The starting design is a helical minibinder of 94 residues, modelled against the SCP2 sterol-binding domain-containing protein from a Clostridia bacterium.

Starting design: DNLFERLTRKVVRLVKKIEKGDSVESLRRDAKEIVRILRKNGLDEQALNVMDYLIDVLEDKYKKNGADSEEQEEGLKIFREIKEEVKEDAKAAQ

Target: MSQEAIKQLEKRLDPQKTSGINGVYQFELTGDDCKQFFVSFIDGKASFGEGINEDADITLTVSTDNFAQILEGKLNPNLAFITGKLKIKGDMQLALKLQAILG

Modelled complex:
Amino acid sequence: MSQEAIKQLEKRLDPQKTSGINGVYQFELTGDDCKQFFVSFIDGKASFGEGINEDADITLTVSTDNFAQILEGKLNPNLAFITGKLKIKGDMQLALKLQAILG
Amino acid sequence: DNLFERLTRKVVRLVKKIEKGDSVESLRRDAKEIVRILRKNGLDEQALNVMDYLIDVLEDKYKKNGADSEEQEEGLKIFREIKEEVKEDAKAAQ
């Protein structure tokens, strides 16, 4: 169930930081408790869905533990990407918004 | 902290160049700069990881094109050589 991960991210999102973002971010959390959810941004306003959105613009793959560490501020999302702890496929323009979404 | 955002922008720019089909020399130049910055900051393992990611991007691009070409083979060869150079330099520095 992805509800806990959705709540964690929703709690951290700052509408001022995500202003102007348009796109669908698919999250694939790996590990013992694999979770799949997506966040749709329309002019910075987020809405969440469970499971896989086949029309996602970008897919972020990360372990549940690393995802939690990112949202807790213990792991920089750009560093996670550079070190391979956060894998990215799709529209790389949307990858430039990692700090705004996850930081 | 600005380091990782700066590196992310460079990696994203390079991925876009790969997707556009920019010249192999342009790709090589950008990849070497990313590696240089990472290595200058003591991030040799991260430089290897970035090169693995970029090689995957190249392979995915070339797979979508369907046909193997001389430019595709040169691009993969160059990125694999950069990765091997990072490995050898990291060993020599230890």
């Amino acid at each position: 169930m992805s509800q806990e991960a959705i709540k964690q991210l929703e709690k951290r999102l700052d509408p001022q930081k995500t202003s102007g973002i348009n796109g669908v971010y698919q999250f694939e959390l790996t590990g013992d408790d694999c979770k799949q959810f997506f966040v749709s941004f329309i002019d910075g306003k987020a809405s969440f869905g469970e499971g896989i959105n086949e029309d996602a613009d970008i897919t972020l793959t990360v372990s549940t533990d690393n995802f939690a560490q990112i949202l807790e501020g213990k792991l920089n999302p750009n560093l996670a990407f550079i070190t391979g702890k956060l894998k990215i496929k799709g529209d790389m323009q949307l990858a430039l918004k990692l700090q705004a979404i996850l930081g | 902290d600005n380091l990782f955002e700066r590196l992310t922008r460079k990696v994203v720019r390079l991925v876009k160049k790969i997707e556009k089909g920019d010249s192999v020399e342009s790709l090589r130049r950008d990849a070497k700069e990313i590696v240089r910055i990472l290595r200058k900051n003591g991030l040799d393992e991260q430089a290897l990881n970035v090169m693995d990611y970029l090689i995957d991007v190249l392979e995915d691009k070339y797979k979508k094109n369907g046909a193997d070409s001389e430019e595709q083979e040169e691009g993969l060869k160059i990125f694999r050589e950069i990765k091997e150079e990072v490995k050898e330099d990291a060993k020599a520095a230890q």

Two binder helices face the target. Along helix 1, F4, L7, T8 and V11 cover the target's N78, L79, F81 and I82, while R9, V12 and V15 meet its M92 and L96, and K16 hydrogen-bonds to its Q93. From helix 3, Q46, N49, V50 and Y53 rest against target residues F81 to T83, and D60 forms a salt bridge with target K89. All structures and outcomes here are computed, not measured by experiment.

Each variant is built on the best design so far, called the template, and is compared with it.

## Variant 1: V12L

Checked in silico, V12L looks like a large downgrade. In the template, V12 on helix 1 fits against target M92 and L96, but the variant cannot be placed with confidence. Leucine is also hydrophobic but reaches farther, so crowding in these surroundings is a plausible cause. The template keeps valine.

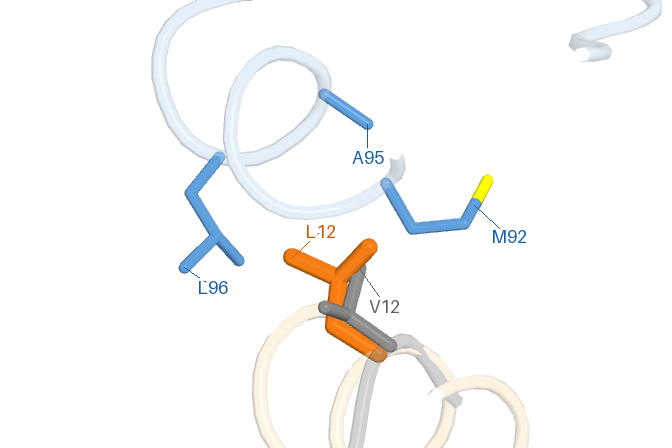
V12L overlaid on the template's pose, with the old side chain gray, the new one orange, and target M92, A95 and L96 blue. In every panel, a dashed line is a polar contact in that particular model; the text counts only contacts that most of the models share.

## Variant 2: D1N, V12R, V15I

The predicted interface with D1N, V12R and V15I is far worse than the template's, and the changes are dropped. D1, at the start of the binder's chain, has no steady contact to lose, whereas V12 and V15 both touch target M92. No reliable pose emerges. A long, charged arginine probably suits this hydrophobic patch poorly, although its effect is not isolated.

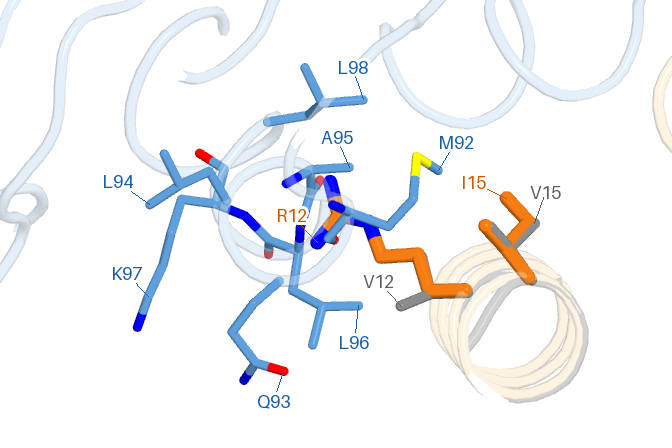
V12R and V15I overlaid on the template's pose, near target M92, Q93, A95 and L96.

## Variant 3: E5P

Swapped into the template, E5P leaves predicted binding about the same. E5 only grazes target N78 and Q99, and proline still grazes N78. Proline often disrupts helices, but it may be tolerated here because the first turn of a helix needs no backbone hydrogen-bond donor. The change is not kept.

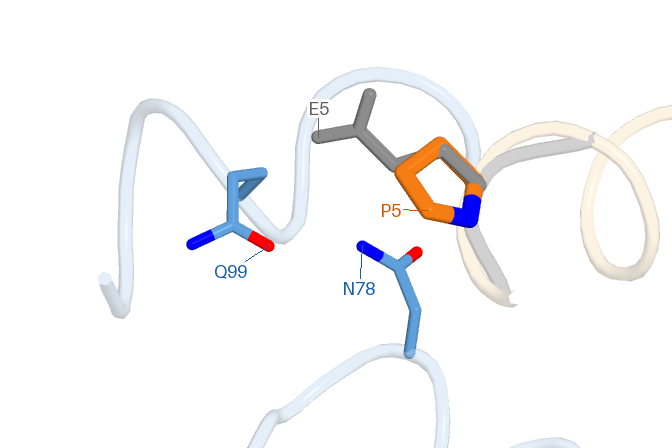
E5P beside target N78 and Q99.

## Variant 4: F4L, E5D, K16E

For F4L, E5D and K16E together, binding is expected to fall sharply, so the template stands. These helix 1 changes remove the ring lying on target N78 and L79, shorten a peripheral side chain, and reverse the charge of the residue bonded to target Q93. The variant has no dependable pose, and the damage could come from either end of the helix.

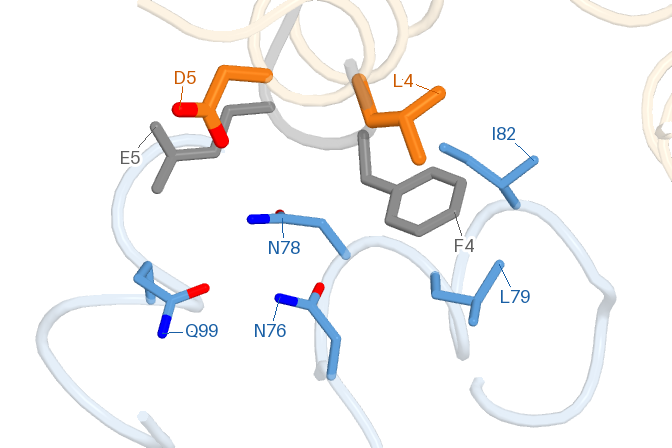
F4L and E5D overlaid on the template's pose, near target N78, L79, I82 and Q99.

## Variant 5: F4L, L7I, L38R

The combination of F4L, L7I and L38R is predicted to reduce affinity and is set aside. In the template, F4 covers target N78 and L79, L7 presses on target I82, and L38 on helix 2 just reaches that same residue. The new contacts are uncertain. Reshaping two hydrophobic side chains and adding a charge nearby may disturb this cluster.

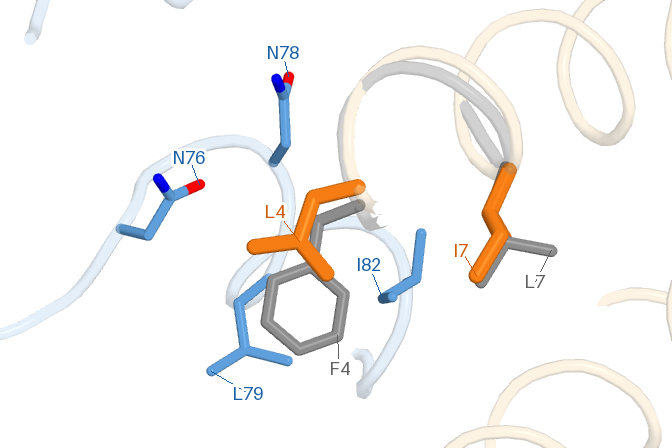
F4L and L7I beside target N76, N78, L79 and I82.

## Variant 6: K16Y

With K16Y in place, predicted binding falls. The binder's lysine lies along target Q93 and hydrogen-bonds to it, while the tyrosine variant finds no clear placement. A broad, rigid ring may fit this part of helix 1 less easily than a flexible chain. The template is unchanged.

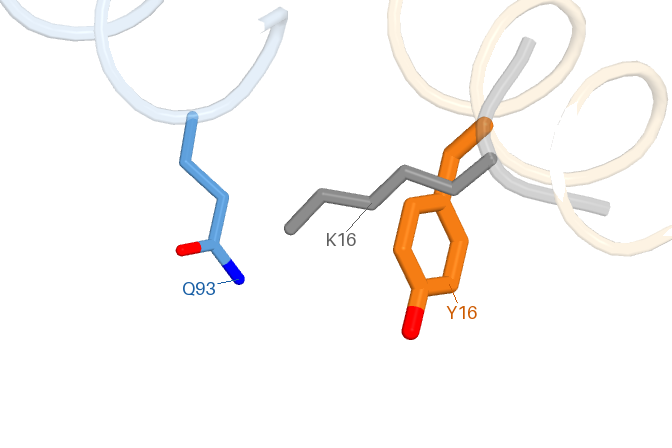
K16Y beside target Q93.

## Variant 7: Q46P

Modelled on the template, Q46P looks like a large upgrade. Both glutamine and proline rest against target T83, so the contacts alone do not explain the gain. The position lies early in helix 3, where proline may steady the backbone while offering a compact nonpolar surface. This variant becomes the template.

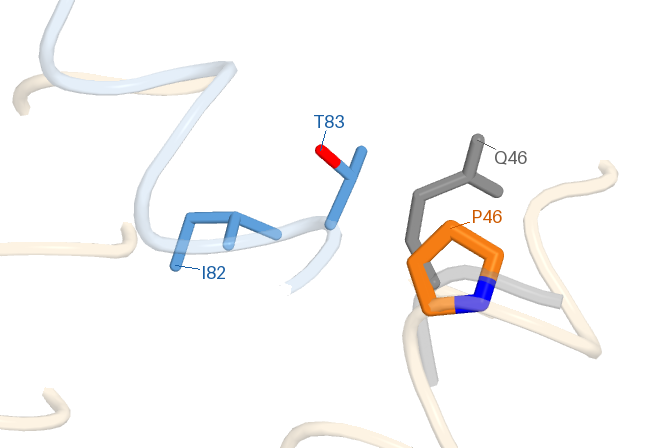
Q46P beside target I82 and T83.

## Variant 8: L7F, E19R, N49D

The computed interface for L7F, E19R and N49D is far poorer than the template's, and none is kept. Beforehand, L7 touches target I82, E19 has no steady partner, and N49 on helix 3 hydrogen-bonds to the backbone of target T83. Afterwards the pose is unresolved. Aspartate lacks asparagine's hydrogen-bond donor and phenylalanine needs more room than leucine, so either could contribute.

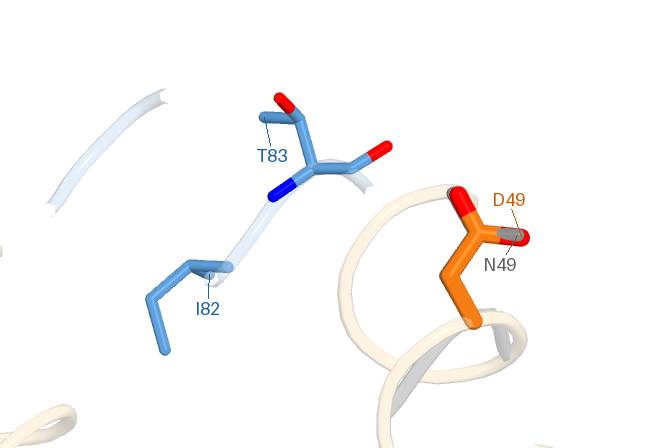
N49D overlaid on the template's pose, near target I82 and T83.

## Variant 9: T8Y, V15Y, L38I

Introduced together, T8Y, V15Y and L38I severely impair modelled binding and are discarded. The binder's small T8 sits against target F81 and hydrogen-bonds to N78, while V15 meets target M92. No trustworthy pose remains. Two tyrosines on the contact face of helix 1 may hold it away from the target, though the helix 2 change could also matter.

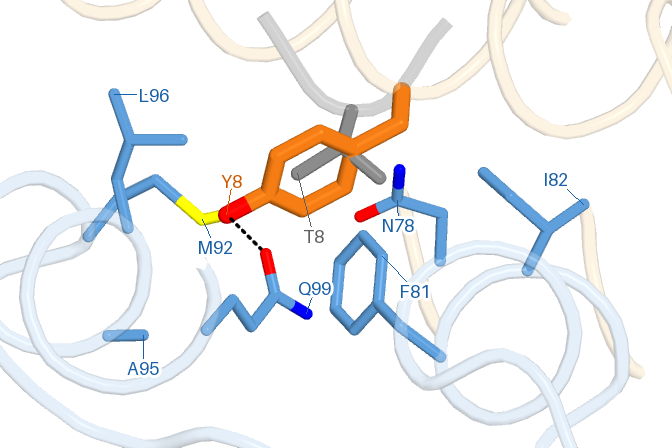
T8Y among target N78, F81, I82, M92 and L96.

## Variant 10: F4M

For F4M, the model expects binding to fall. Methionine touches the same target residues as the template's phenylalanine, N78, L79 and I82, and binder D60 even regains its salt bridge with target K89. The contacts therefore do not account for the loss. A flat, rigid ring may simply cover this surface better than a flexible chain. F4 stays.

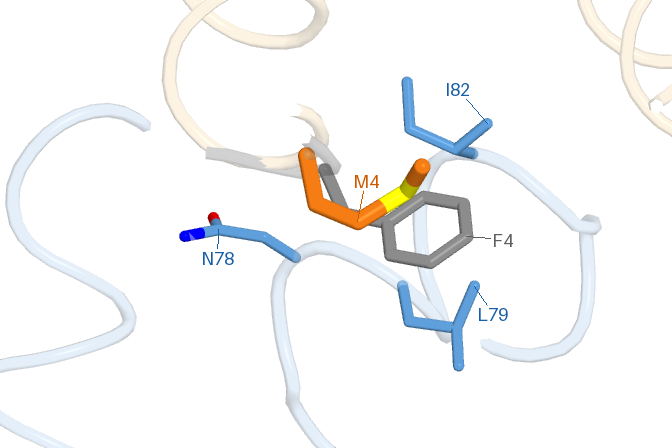
F4M beside target N78, L79 and I82.

## Variant 11: F4L

On its own, F4L is predicted to be strongly affinity-reducing and is not kept. Without the ring against target N78, L79 and I82, the binder has no convincing pose. Taken with F4M, this suggests that position 4 needs aromatic size and shape as well as hydrophobicity. It also makes F4L a plausible contributor in variants 4 and 5.

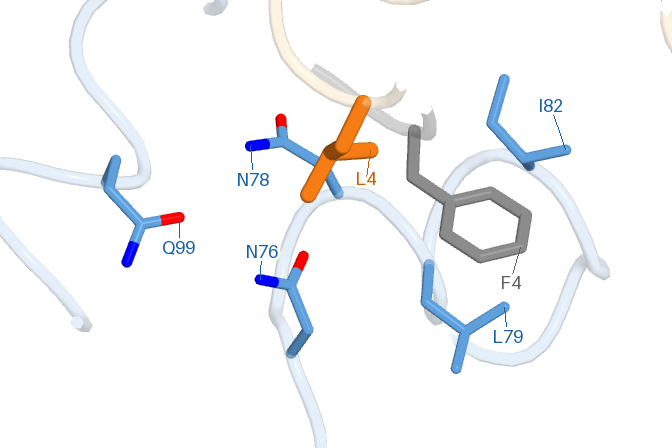
F4L overlaid on the template's pose, near target N78, L79 and I82.

## Variant 12: R13A, E19Q, Y53F

With R13A, E19Q and Y53F in place, predicted binding rises, and all three enter the template. Positions 13 and 19 on helix 1 make no steady contact before or after. On helix 3, Y53F gives up a hydrogen bond to the backbone of target I88, but the ring now touches target M92 as well as F81.

Elsewhere, binder P46 gains contact with target I82 and N49 bonds to the backbone of target F81, while K16 loses its bond to target Q93. A ring without a hydroxyl may settle better among hydrophobic neighbours, but no single change can be credited.

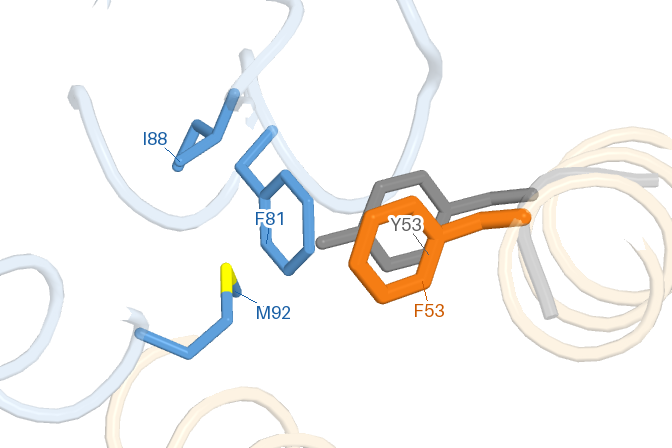
Y53F beside target F81, I88 and M92.

## Variant 13: V12L, V15G, G66P

Checked in silico, the set V12L, V15G and G66P looks like an upgrade, and it is carried forward. Where V12 touches target M92, Q93 and L96, leucine reaches F81, A95 and L96. G15 keeps only a glancing contact with target M92, and position 66 lies in a loop with no steady target contact. Binder T8 shifts its hydrogen bond to the backbone of target N78 and K16 regains target Q93, while P46 loses target T83 and V50 loses target I82.

V12L alone is strongly unfavorable in variant 1, so context matters. Glycine, one helical turn away, may make room for leucine, though G66P and the changes already in the template could also be involved.

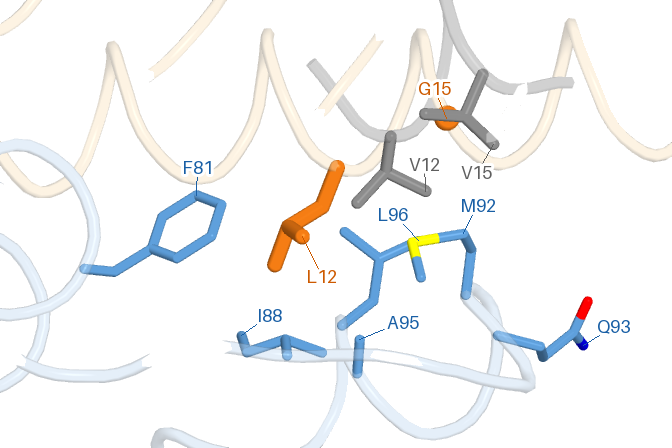
V12L and V15G beside target F81, M92, A95 and L96.

## Variant 14: L38N

The modelled interface for L38N is far worse than the template's, so leucine stays. L38 only brushes target I82, yet the variant cannot be placed reliably. So slight a contact hardly explains the result. Leucine on helix 2 may support the binder's hydrophobic core behind the interface, a role that polar asparagine would fill poorly.

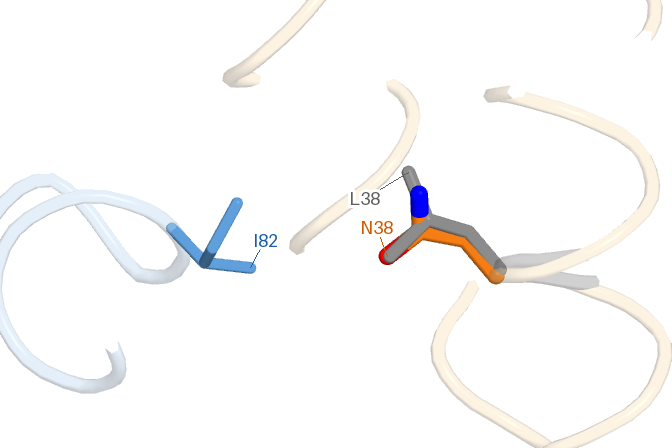
L38N overlaid on the template's pose, near target I82.

## Variant 15: K16V

Swapped into the template, K16V boosts predicted binding and is retained. Lysine's hydrogen bond to target Q93 gives way to valine packing against M92 and Q93, and binder V57 on helix 3 now reaches M92 too. The bond is evidently dispensable here. Given the loss with tyrosine on an earlier template, compact nonpolar packing seems to suit this position better than a large ring.

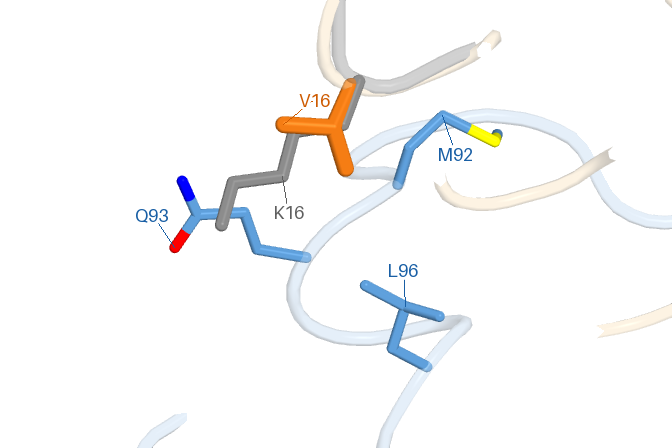
K16V beside target M92, Q93 and L96.

## Variant 16: R9T, L38F, D89A

For R9T, L38F and D89A, binding is expected to hold, and the template stays as it is. Binder position 9 skims target L96 either way, and position 89 on helix 4 has no steady contact. F38 and V50 now press on target I82, but L7 lets go of it, so gains and losses may cancel. Tolerance of phenylalanine fits a hydrophobic role for position 38.

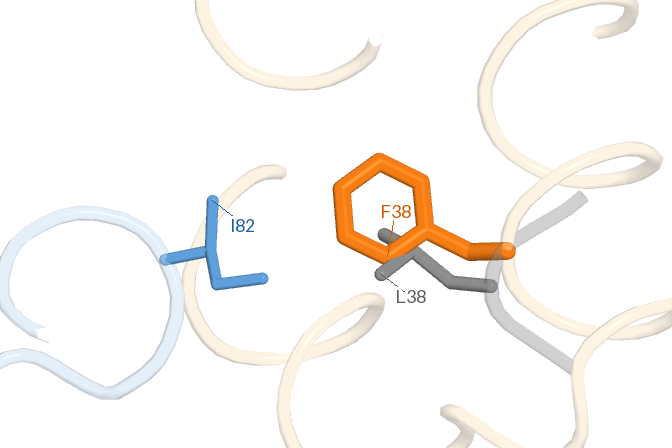
L38F beside target I82.

## Variant 17: L12E, Q19H, V57D

Together, L12E, Q19H and V57D are predicted to reduce affinity greatly and are dropped. In the template, L12 lies against target F81, A95 and L96, and V57 against M92. Q19 by now touches target M92 and hydrogen-bonds to the backbone of G90 and M92. The variant has no settled pose. Burying two carboxylates against hydrophobic surface is probably costly, and histidine may not reproduce glutamine's bonds.

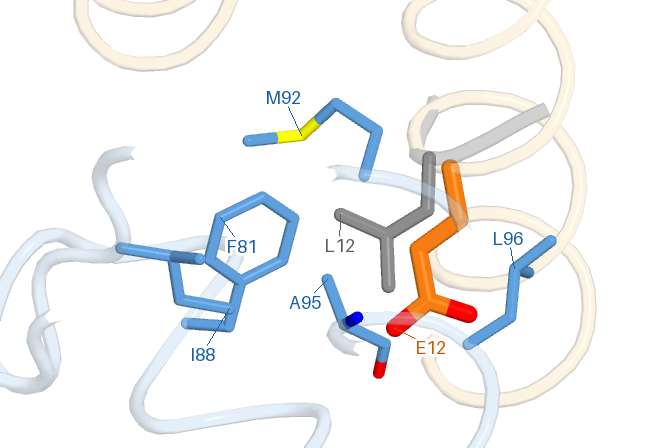
L12E overlaid on the template's pose, near target F81, M92, A95 and L96.

## Variant 18: K87A

With K87A in place, predicted binding stays level. Neither lysine nor alanine at this helix 4 position makes a steady target contact, and both suit a helix, which probably explains the indifference. The change is not adopted.

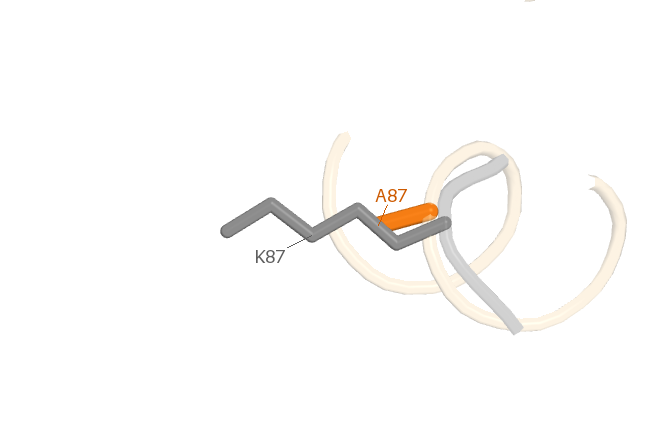
K87A, with no target residue close enough to be drawn.

## Variant 19: L43Y

Checked in silico, L43Y looks like a wash. This binder loop position has no lasting contact with the target as either residue. Binder L7 loses its contact with target I82, apparently at little cost. The template keeps leucine.

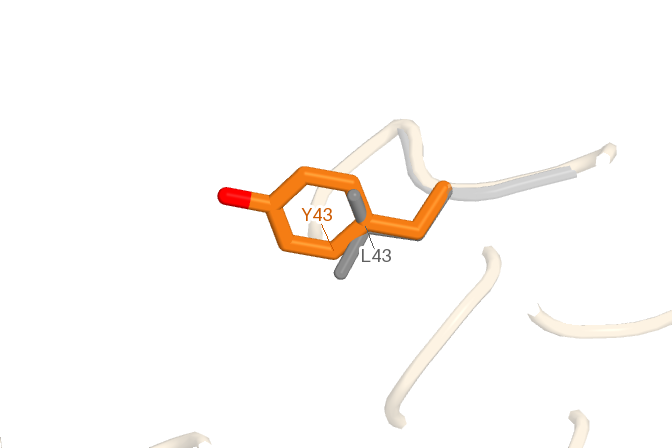
L43Y, with no target residue near enough to be shown.

## The resulting design

The best design overall is variant 15, which is predicted to bind far better than the start. It carries V12L, R13A, V15G, K16V, E19Q, Q46P, Y53F and G66P.

Final design: DNLFERLTRKVLALGVKIQKGDSVESLRRDAKEIVRILRKNGLDEPALNVMDFLIDVLEDKYKKNPADSEEQEEGLKIFREIKEEVKEDAKAAQ

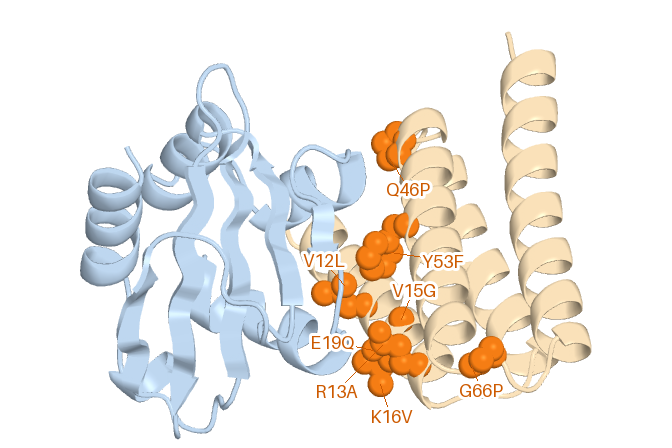
The final complex, with the target pale blue, the binder pale orange, and side chains that differ from the start as orange spheres.

## What this target wants

The predictions favor closely fitted hydrophobic cover over target F81, I82, M92 and L96. On binder helix 1, that means an aromatic F4, a small T8, and nonpolar V11, L12 and V16, with leucine at 12 favored only in a setting that includes glycine at 15. On helix 3, they favor proline at 46, the largest gain from a single change, alongside nonpolar F53 and V57. Binder T8, Q19 and N49 add hydrogen bonds to the target's backbone, and a hydrophobic residue at 38 appears to support the interface from behind.

The predictions disfavor leucine or methionine at 4, tyrosine at 16 and asparagine at 38. Less certainly, because these changes come in groups, they also disfavor charges at 12, 49 and 57 and large rings at 7, 8 and 15. Changes at the peripheral positions 5, 43 and 87 bring no predicted gain.